The target is a PIN domain-containing protein from Lentisphaerota. The binder, a nanobody, is modelled against a site made of helices and neighbouring loops.

Target sequence: MFYADTSIVVAYYCAEEKSSEVEKLIVGSEDIAISMLAEVEFYSALSRKVRERTVTAKDARRISSQFELHLNGDYFTILQLESSHYAIARNWISNFDNSLRPLDALHLAIAFSNNIPIATSDKTLAKSADMLGVGSIPI

Starting nanobody: QVQLVESGGGLVQVGGSLRLSCVVSGSAFRIATVGWYRQAPGKRREMVADISDDGSTEYAGSVKGRFTISRDNAKKTSYLQMNNVKPEDTGVYYCRLELLSDYWGQGTQVTVSS

Modelled complex:
């Protein structure tokens, strides 16, 4: 089991350079965890891709419909975002010795609290995970 | 590693019925299109039926009305119900898991005898 950050979800559902590597990770795994942060971030990423003209609005709707089908069909294990995750994330950021962004820190806190590795295509997030003792699967 | 294991093949009389099963290891089954293909001796592998992640089905013309594809996502299993079989249905039947790449089972032999 691993926790997928939003970069993994985007890479799988959108035709990106990393899509095939993400598929290898997915087919090699029994369970894939996300949090509801990924839903909001996924739509934000799609909106950006439409503005940048890397996908059409029509394709973005088709892609999001497929994600919703899998989300509602229990493909993902949904990990709950709790007040303890905010506390962990705040404590890491408040050490003033890293460059963690708030949402990245929350992803890491969820993975940390559930004692599972985080999969990400974001190299900065993977380095932060290593520094904080969170197992990582960089893509 | 995704593994696809077909079963349920064997000898069946013309006009008879047979049910094939494909069990898929791993969670990727849920998000994939699952297909059944067959290969008769000396012929190319051909599509028989598929069922997408949303449950939509498609059939080859030669089997439409006789065969039914289904999936049980909880069991990670696809079924091919073969009714009113004909000699031309003889061949090795392969399960295909379609994601960005294709993944294939090893096949199960179906032999239709008169």
């Amino acid at each position: 089991m691993f926790y997928a950050d939003t970069s993994i979800v985007v890479a799988y559902y959108c035709a990106e350079e990393k899509s095939s590597e993400v598929e290898k990770l997915i087919v090699g795994s029994e369970d894939i965890a996300i949090s509801m942060l990924a839903e909001v971030e996924f739509y934000s990423a799609l909106s950006r891709k439409v503005r940048e003209r890397t996908v059409t609005a029509k394709d973005a709707r088709r892609i999001s419909s497929q994600f919703e089908l899998h989300l509602n069909g229990d493909y993902f294990t949904i990990l709950q975002l709790e007040s303890s995750h905010y506390a962990i994330a705040r404590n890491w950021i408040s050490n003033f010795d890293n460059s963690l962004r708030p949402l990245d820190a929350l992803h890491l806190a969820i993975a940390f609290s559930n004692n599972i590795p985080i999969a990400t295509s974001d190299k900065t997030l993977a380095k932060s995970a290593d520094m904080l003792g969170v197992g990582s699967i960089p893509i | 590693q995704v593994q696809l294991v077909e079963s349920g093949g064997g000898l069946v009389q013309v006009g008879g019925s047979l049910r094939l099963s494909c069990v898929v290891s791993g969670s990727a089954f849920r998000i994939a299109t699952v297909g059944w293909y067959r290969q008769a001796p000396g012929k190319r592998r051909e599509m028989v039926a598929d069922i997408s992640d949303d449950g939509s089905t498609e059939y080859a013309g030669s089997v439409k009305g006789r065969f039914t594809i289904s999936r049980d996502n909880a069991k990670k299993t696809s079924y091919l119900q073969m009714n009113n079989v004909k000699p031309e249905d003889t061949g090795v039947y392969y399960c295909r898991l379609e994601l960005l790449s294709d993944y294939w089972g090893q096949g199960t032999q179906v032999t239709v005898s008169s």

The site includes the target's helical residues Y12, E23, V27, Q66, L69 and H70, and its loop residues E30, D74 and Y75. Numbering is sequential along each chain and follows no antibody scheme. Every structure and binding outcome described here is computed, not measured. Each variant is made from, and compared with, the best design so far, called the template.

D53→I, in the binder's CDR2, makes the modelled interaction much weaker. The aspartate hydrogen-bonds to target Q66 and H70 and rests against L69, whereas the isoleucine variant cannot be placed reliably on the target. Isoleucine's side chain cannot form those bonds, which probably accounts for the loss.

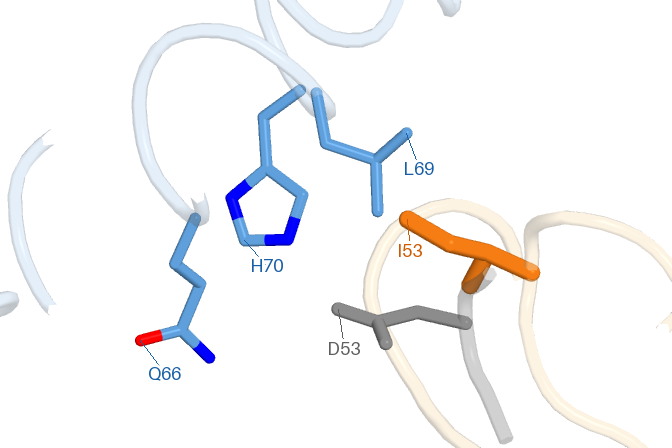
Binder D53→I beside target Q66, L69 and H70, with the old side chain in gray, the new one in orange and target residues in blue. Each close-up shows one of several predicted models, with close polar atoms joined by dashes; a bond that most other predictions lack is treated as absent in the text.

With R30→K in CDR1, the modelled interaction gets stronger. Arginine hydrogen-bonds to the backbone of target G73 and lies against Y75, while lysine keeps only the Y75 contact, so the contacts do not explain the gain. K30 enters the template.

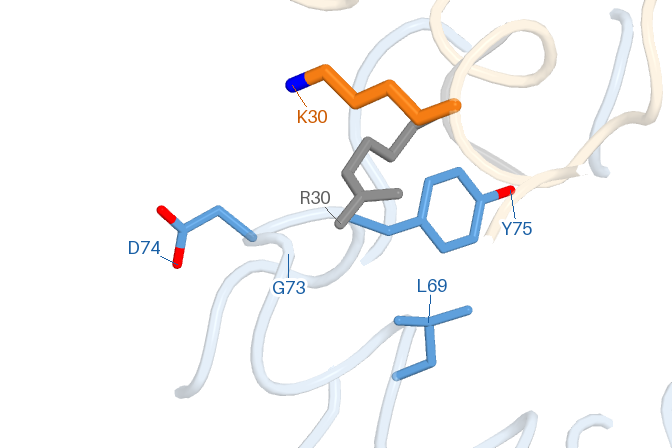
Binder R30→K with target L69, G73, D74 and Y75.

G26→I, also in CDR1, strengthens the modelled interaction and is carried forward. Glycine's backbone hydrogen bond to target E30 gives way to isoleucine packing against target V27, which binder A28 stops contacting. Covering this nonpolar residue with a branched side chain seems to outweigh what is lost.

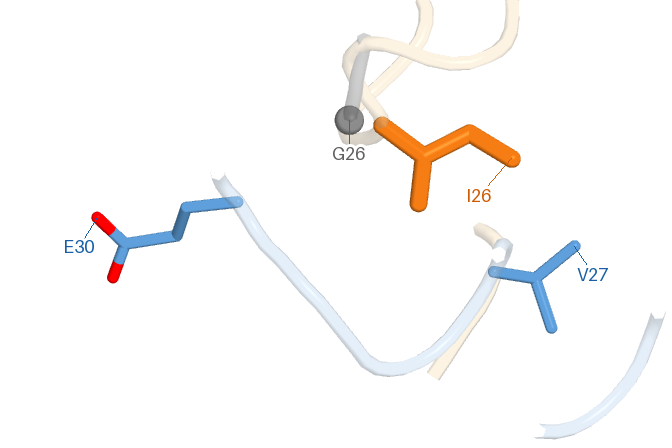
Binder G26→I with target V27 and E30.

A28→P in CDR1 leaves the modelled interaction far weaker. Alanine only grazes the target's I26 and Y75, yet with proline the prediction finds no dependable binding arrangement. Proline restricts the backbone and removes its amide hydrogen, so it may distort the loop.

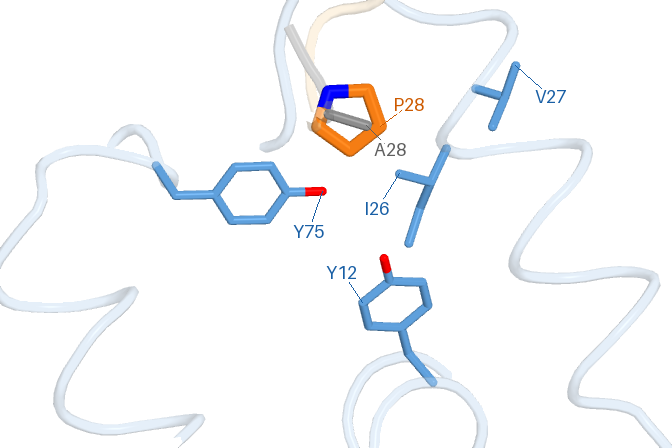
Binder A28→P with target Y12, I26, V27 and Y75.

The next variant combines I26→G and K30→R with S52→Y in CDR2, and its modelled interaction is much weaker. Binder positions 26 and 2 lose their packing against target V27, while starting contacts return at S27, A28 and R30. Neither residue at position 52 holds a steady contact with the target. Undoing two earlier gains is a plausible cause, though the tyrosine's share cannot be separated.

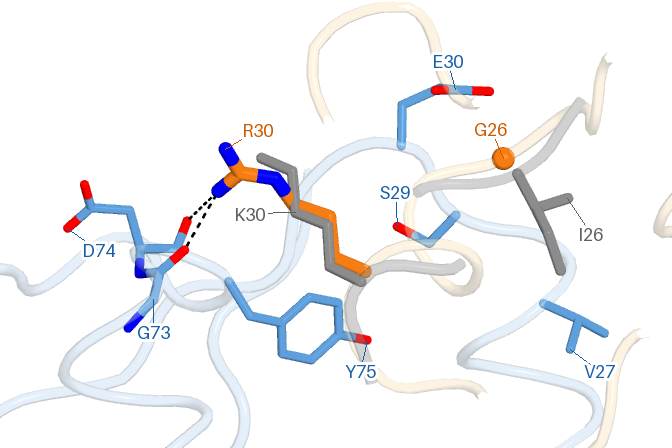
Binder K30→R and I26→G with target V27, S29, E30, G73, D74 and Y75.

On its own, S52→F leaves the modelled interaction about the same. Neither serine nor phenylalanine engages the target consistently, so the ring appears to be tolerated without adding anything. The template keeps S52.

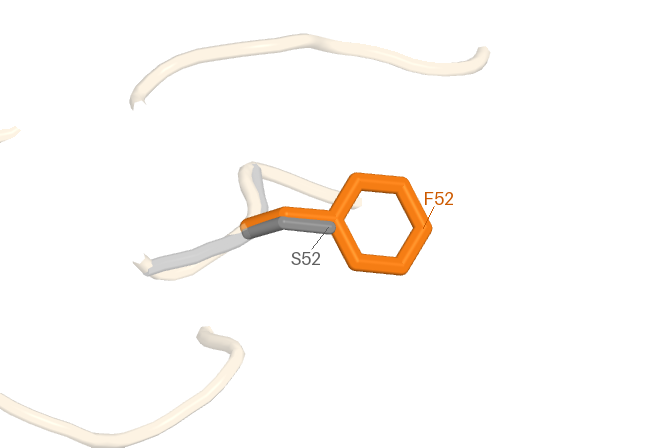
Binder S52→F, with no target residue near enough to draw.

In CDR3, L100→I makes little difference to the modelled interaction and is not adopted. Both isomers sit against target Y12, S19 and E23 and hydrogen-bond to E23 through their backbone. Where the side chain branches evidently matters little.

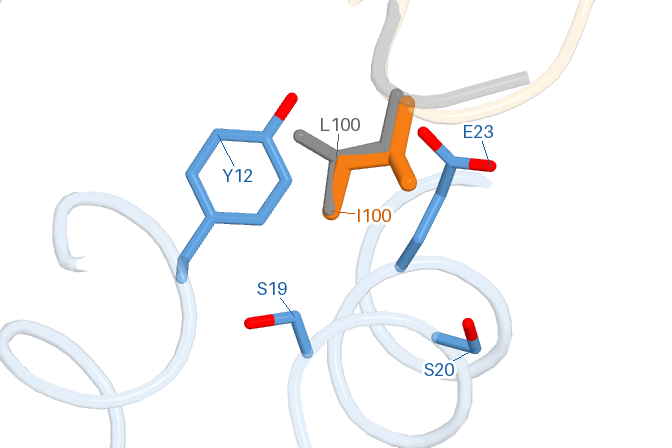
Binder L100→I with target Y12, S19, S20 and E23.

One position earlier, L99→K greatly weakens the modelled interaction. Leucine lies against target E23, and although lysine could in principle pair with that glutamate, the variant yields no trustworthy complex. The position may need nonpolar bulk more than a complementary charge.

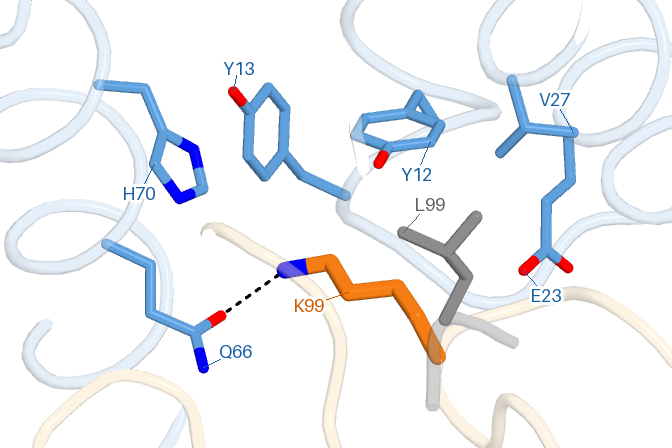
Binder L99→K with target Y12, Y13, E23, V27, Q66 and H70.

After I26→T in the binder, the modelled interaction is essentially unchanged. Threonine preserves the packing against target V27 and adds a hydrogen bond to its backbone. Both side chains branch at the β-carbon, suggesting that shape counts for more here than polarity. Isoleucine stays in the template.

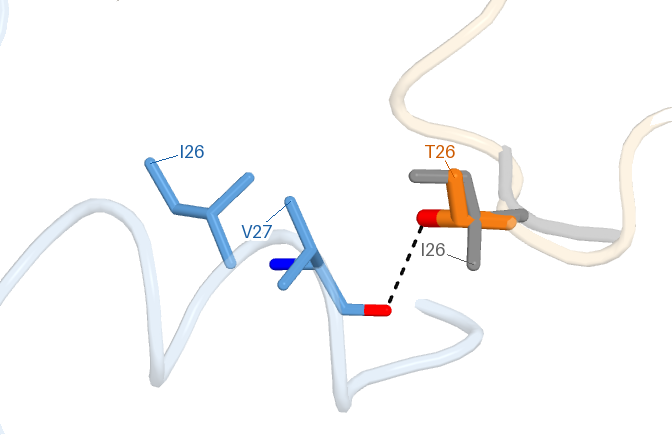
Binder I26→T with the target's I26 and V27.

S27→G in CDR1 weakens the modelled interaction. Serine hydrogen-bonds to the backbone of target E30, whereas glycine merely brushes E30 and Y75. The missing bond, perhaps together with a more flexible loop, is the likely cost.

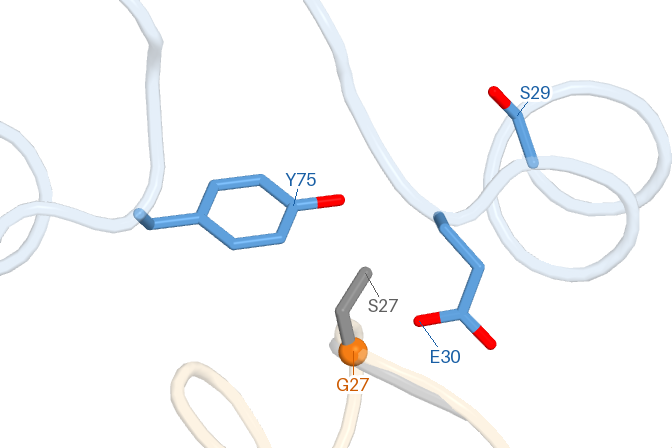
Binder S27→G with target S29, E30 and Y75.

With D53→Q, the modelled interaction becomes much weaker. Glutamine still meets target L69 and hydrogen-bonds to H70, but the bond to Q66 disappears, as does the packing of binder K30 against target Y75. Taken with the isoleucine result, this suggests that polarity is not enough, and that aspartate's short reach or negative charge matters.

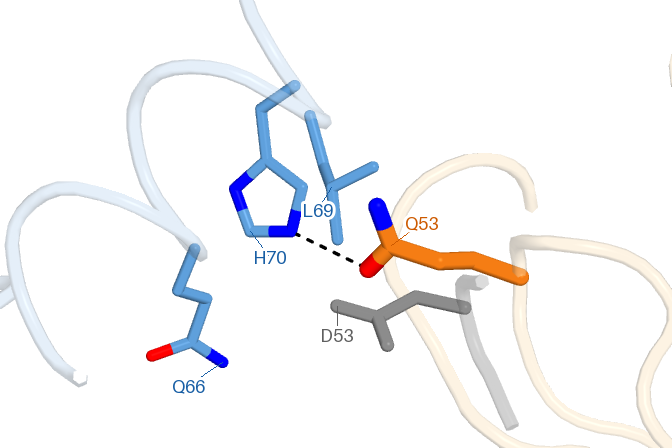
Binder D53→Q with target Q66, L69 and H70.

Made together, S27→N, E58→D and L100→K give a stronger modelled interaction, and all three join the template. N27 retains the hydrogen bond to the backbone of target E30 and now also packs against that residue. K100 gives up contact with target S19, keeps those with Y12 and E23, and adds a hydrogen bond to the Y12 backbone, as suits a long hydrocarbon stem tipped with an amine. Binder position 58, in CDR2, has no lasting target contact before or after. The new contacts may explain the gain, but no single substitution can be credited.

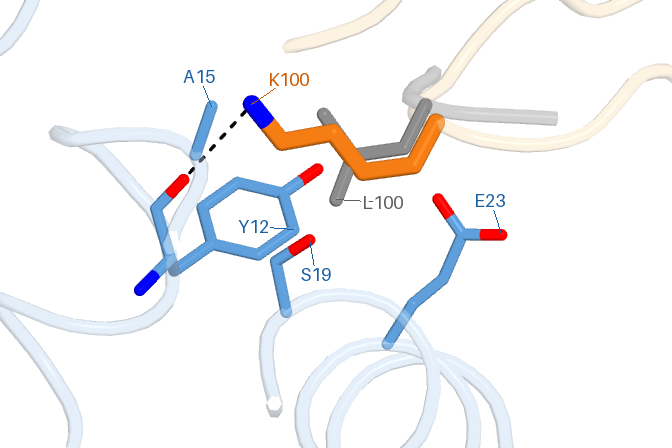
Binder L100→K with target Y12, A15, S19 and E23.

Changing CDR3 with L99→S, K100→M and S101→N makes the modelled interaction far weaker. In the template all three residues touch target E23, with S101 hydrogen-bonding through both backbone and side chain. The variant's placement is too uncertain to read contacts from. A disturbed hold on E23 is plausible, but which substitution is responsible remains open.

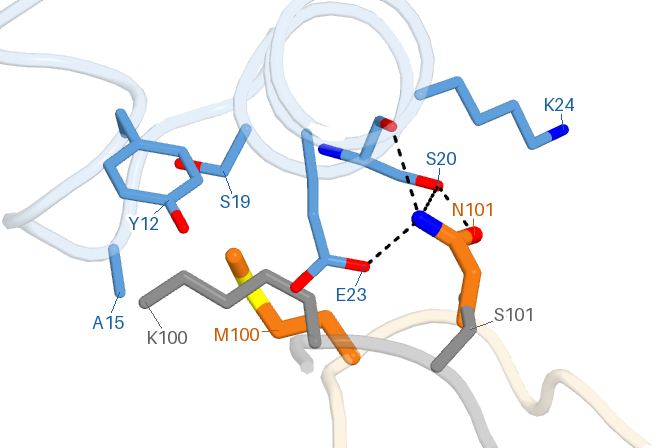
Binder K100→M and S101→N with target Y12, A15, S19, S20, E23 and K24.

The CDR1 combination of N27→D, A28→K and I31→V sharply weakens the modelled interaction. In the template, N27 bonds to target E30, A28 makes only glancing contact, and I31 nestles against target Y12, H70 and Y75. The variant has no well-defined position on the target. Aspartate might repel E30, lysine might crowd the loop, and valine might underfill the space among the rings, but these effects are not isolated.

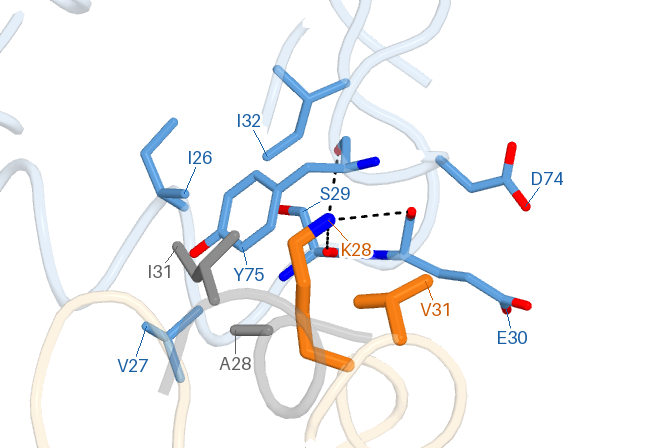
Binder A28→K and I31→V with target I26, V27, S29, E30, I32, D74 and Y75.

I26→F in the binder produces a much weaker modelled interaction. Isoleucine leans on target V27, while phenylalanine gives no reliable complex. Since threonine serves about as well as isoleucine and glycine less well, the position seems to suit a compact branched side chain, with an aromatic ring probably too large.

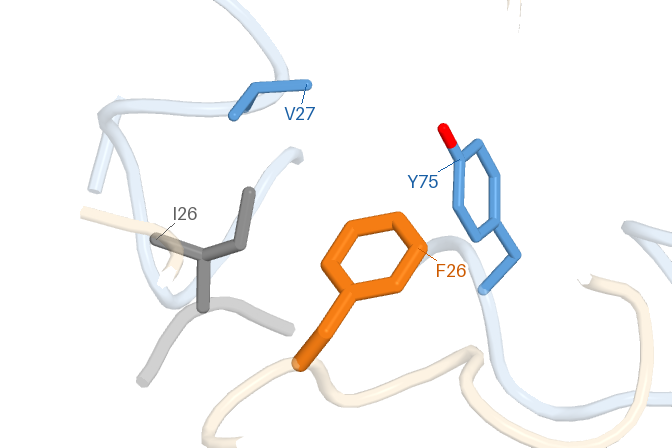
Binder I26→F with target V27 and Y75.

With Y103→F in CDR3, the modelled interaction holds roughly level. Removing the hydroxyl ends a hydrogen bond to target E23, and binder L99 also loses touch with E23, but the ring now packs against target V27. The changes may offset each other, and the template keeps tyrosine.

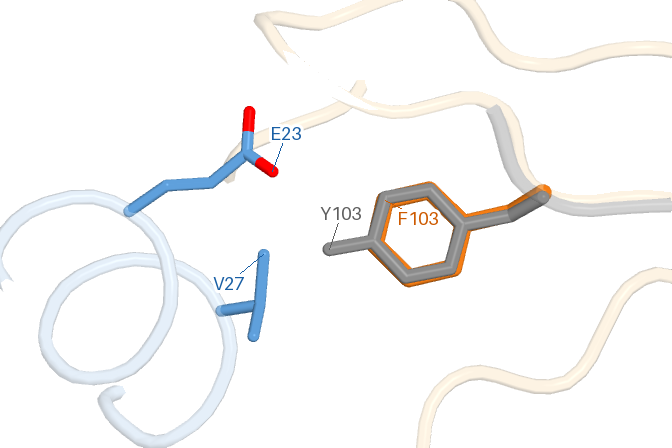
Binder Y103→F with target E23 and V27.

The best design overall carries G26→I, S27→N, R30→K, E58→D and L100→K. Its modelled interaction is much stronger than the starting nanobody's, and its interface is predicted with confidence.

Final nanobody: QVQLVESGGGLVQVGGSLRLSCVVSINAFKIATVGWYRQAPGKRREMVADISDDGSTDYAGSVKGRFTISRDNAKKTSYLQMNNVKPEDTGVYYCRLELKSDYWGQGTQVTVSS

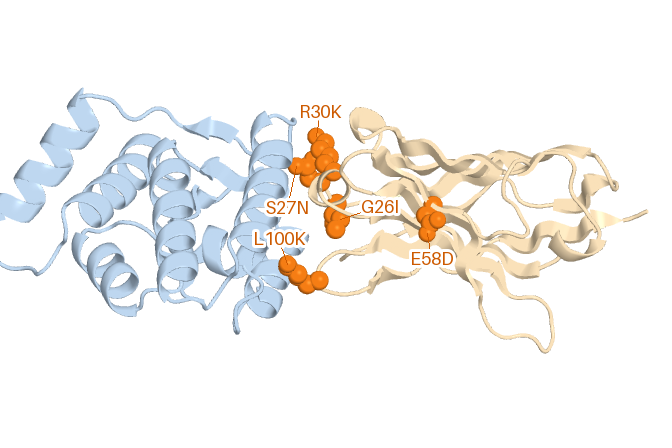
The final complex, with the target in pale blue, the binder in pale orange and side chains that differ from the start as orange spheres.

Against this target, the predictions favor a binder that uses all three CDRs. In CDR2 they favor aspartate at position 53, hydrogen-bonded to target Q66 and H70. In CDR1 they favor isoleucine or threonine at 26 to cover target V27, a small hydrogen-bonding side chain at 27 for the E30 backbone, and lysine at 30, which in the final model forms a salt bridge with target D74 and bonds to its backbone. Binder I31 supplies nonpolar packing against target Y12, H70 and Y75, though it is never varied alone.

In CDR3, the favored arrangement surrounds target E23 with leucine at 99, a side chain at 100 with enough hydrocarbon to lie against Y12 as well (lysine in the best design), and a hydrogen-bonding serine at 101, also untested alone. Position 103 accepts tyrosine or phenylalanine. The predictions argue against isoleucine or glutamine at 53, glycine at 26 or 27, phenylalanine at 26, proline at 28 and lysine at 99.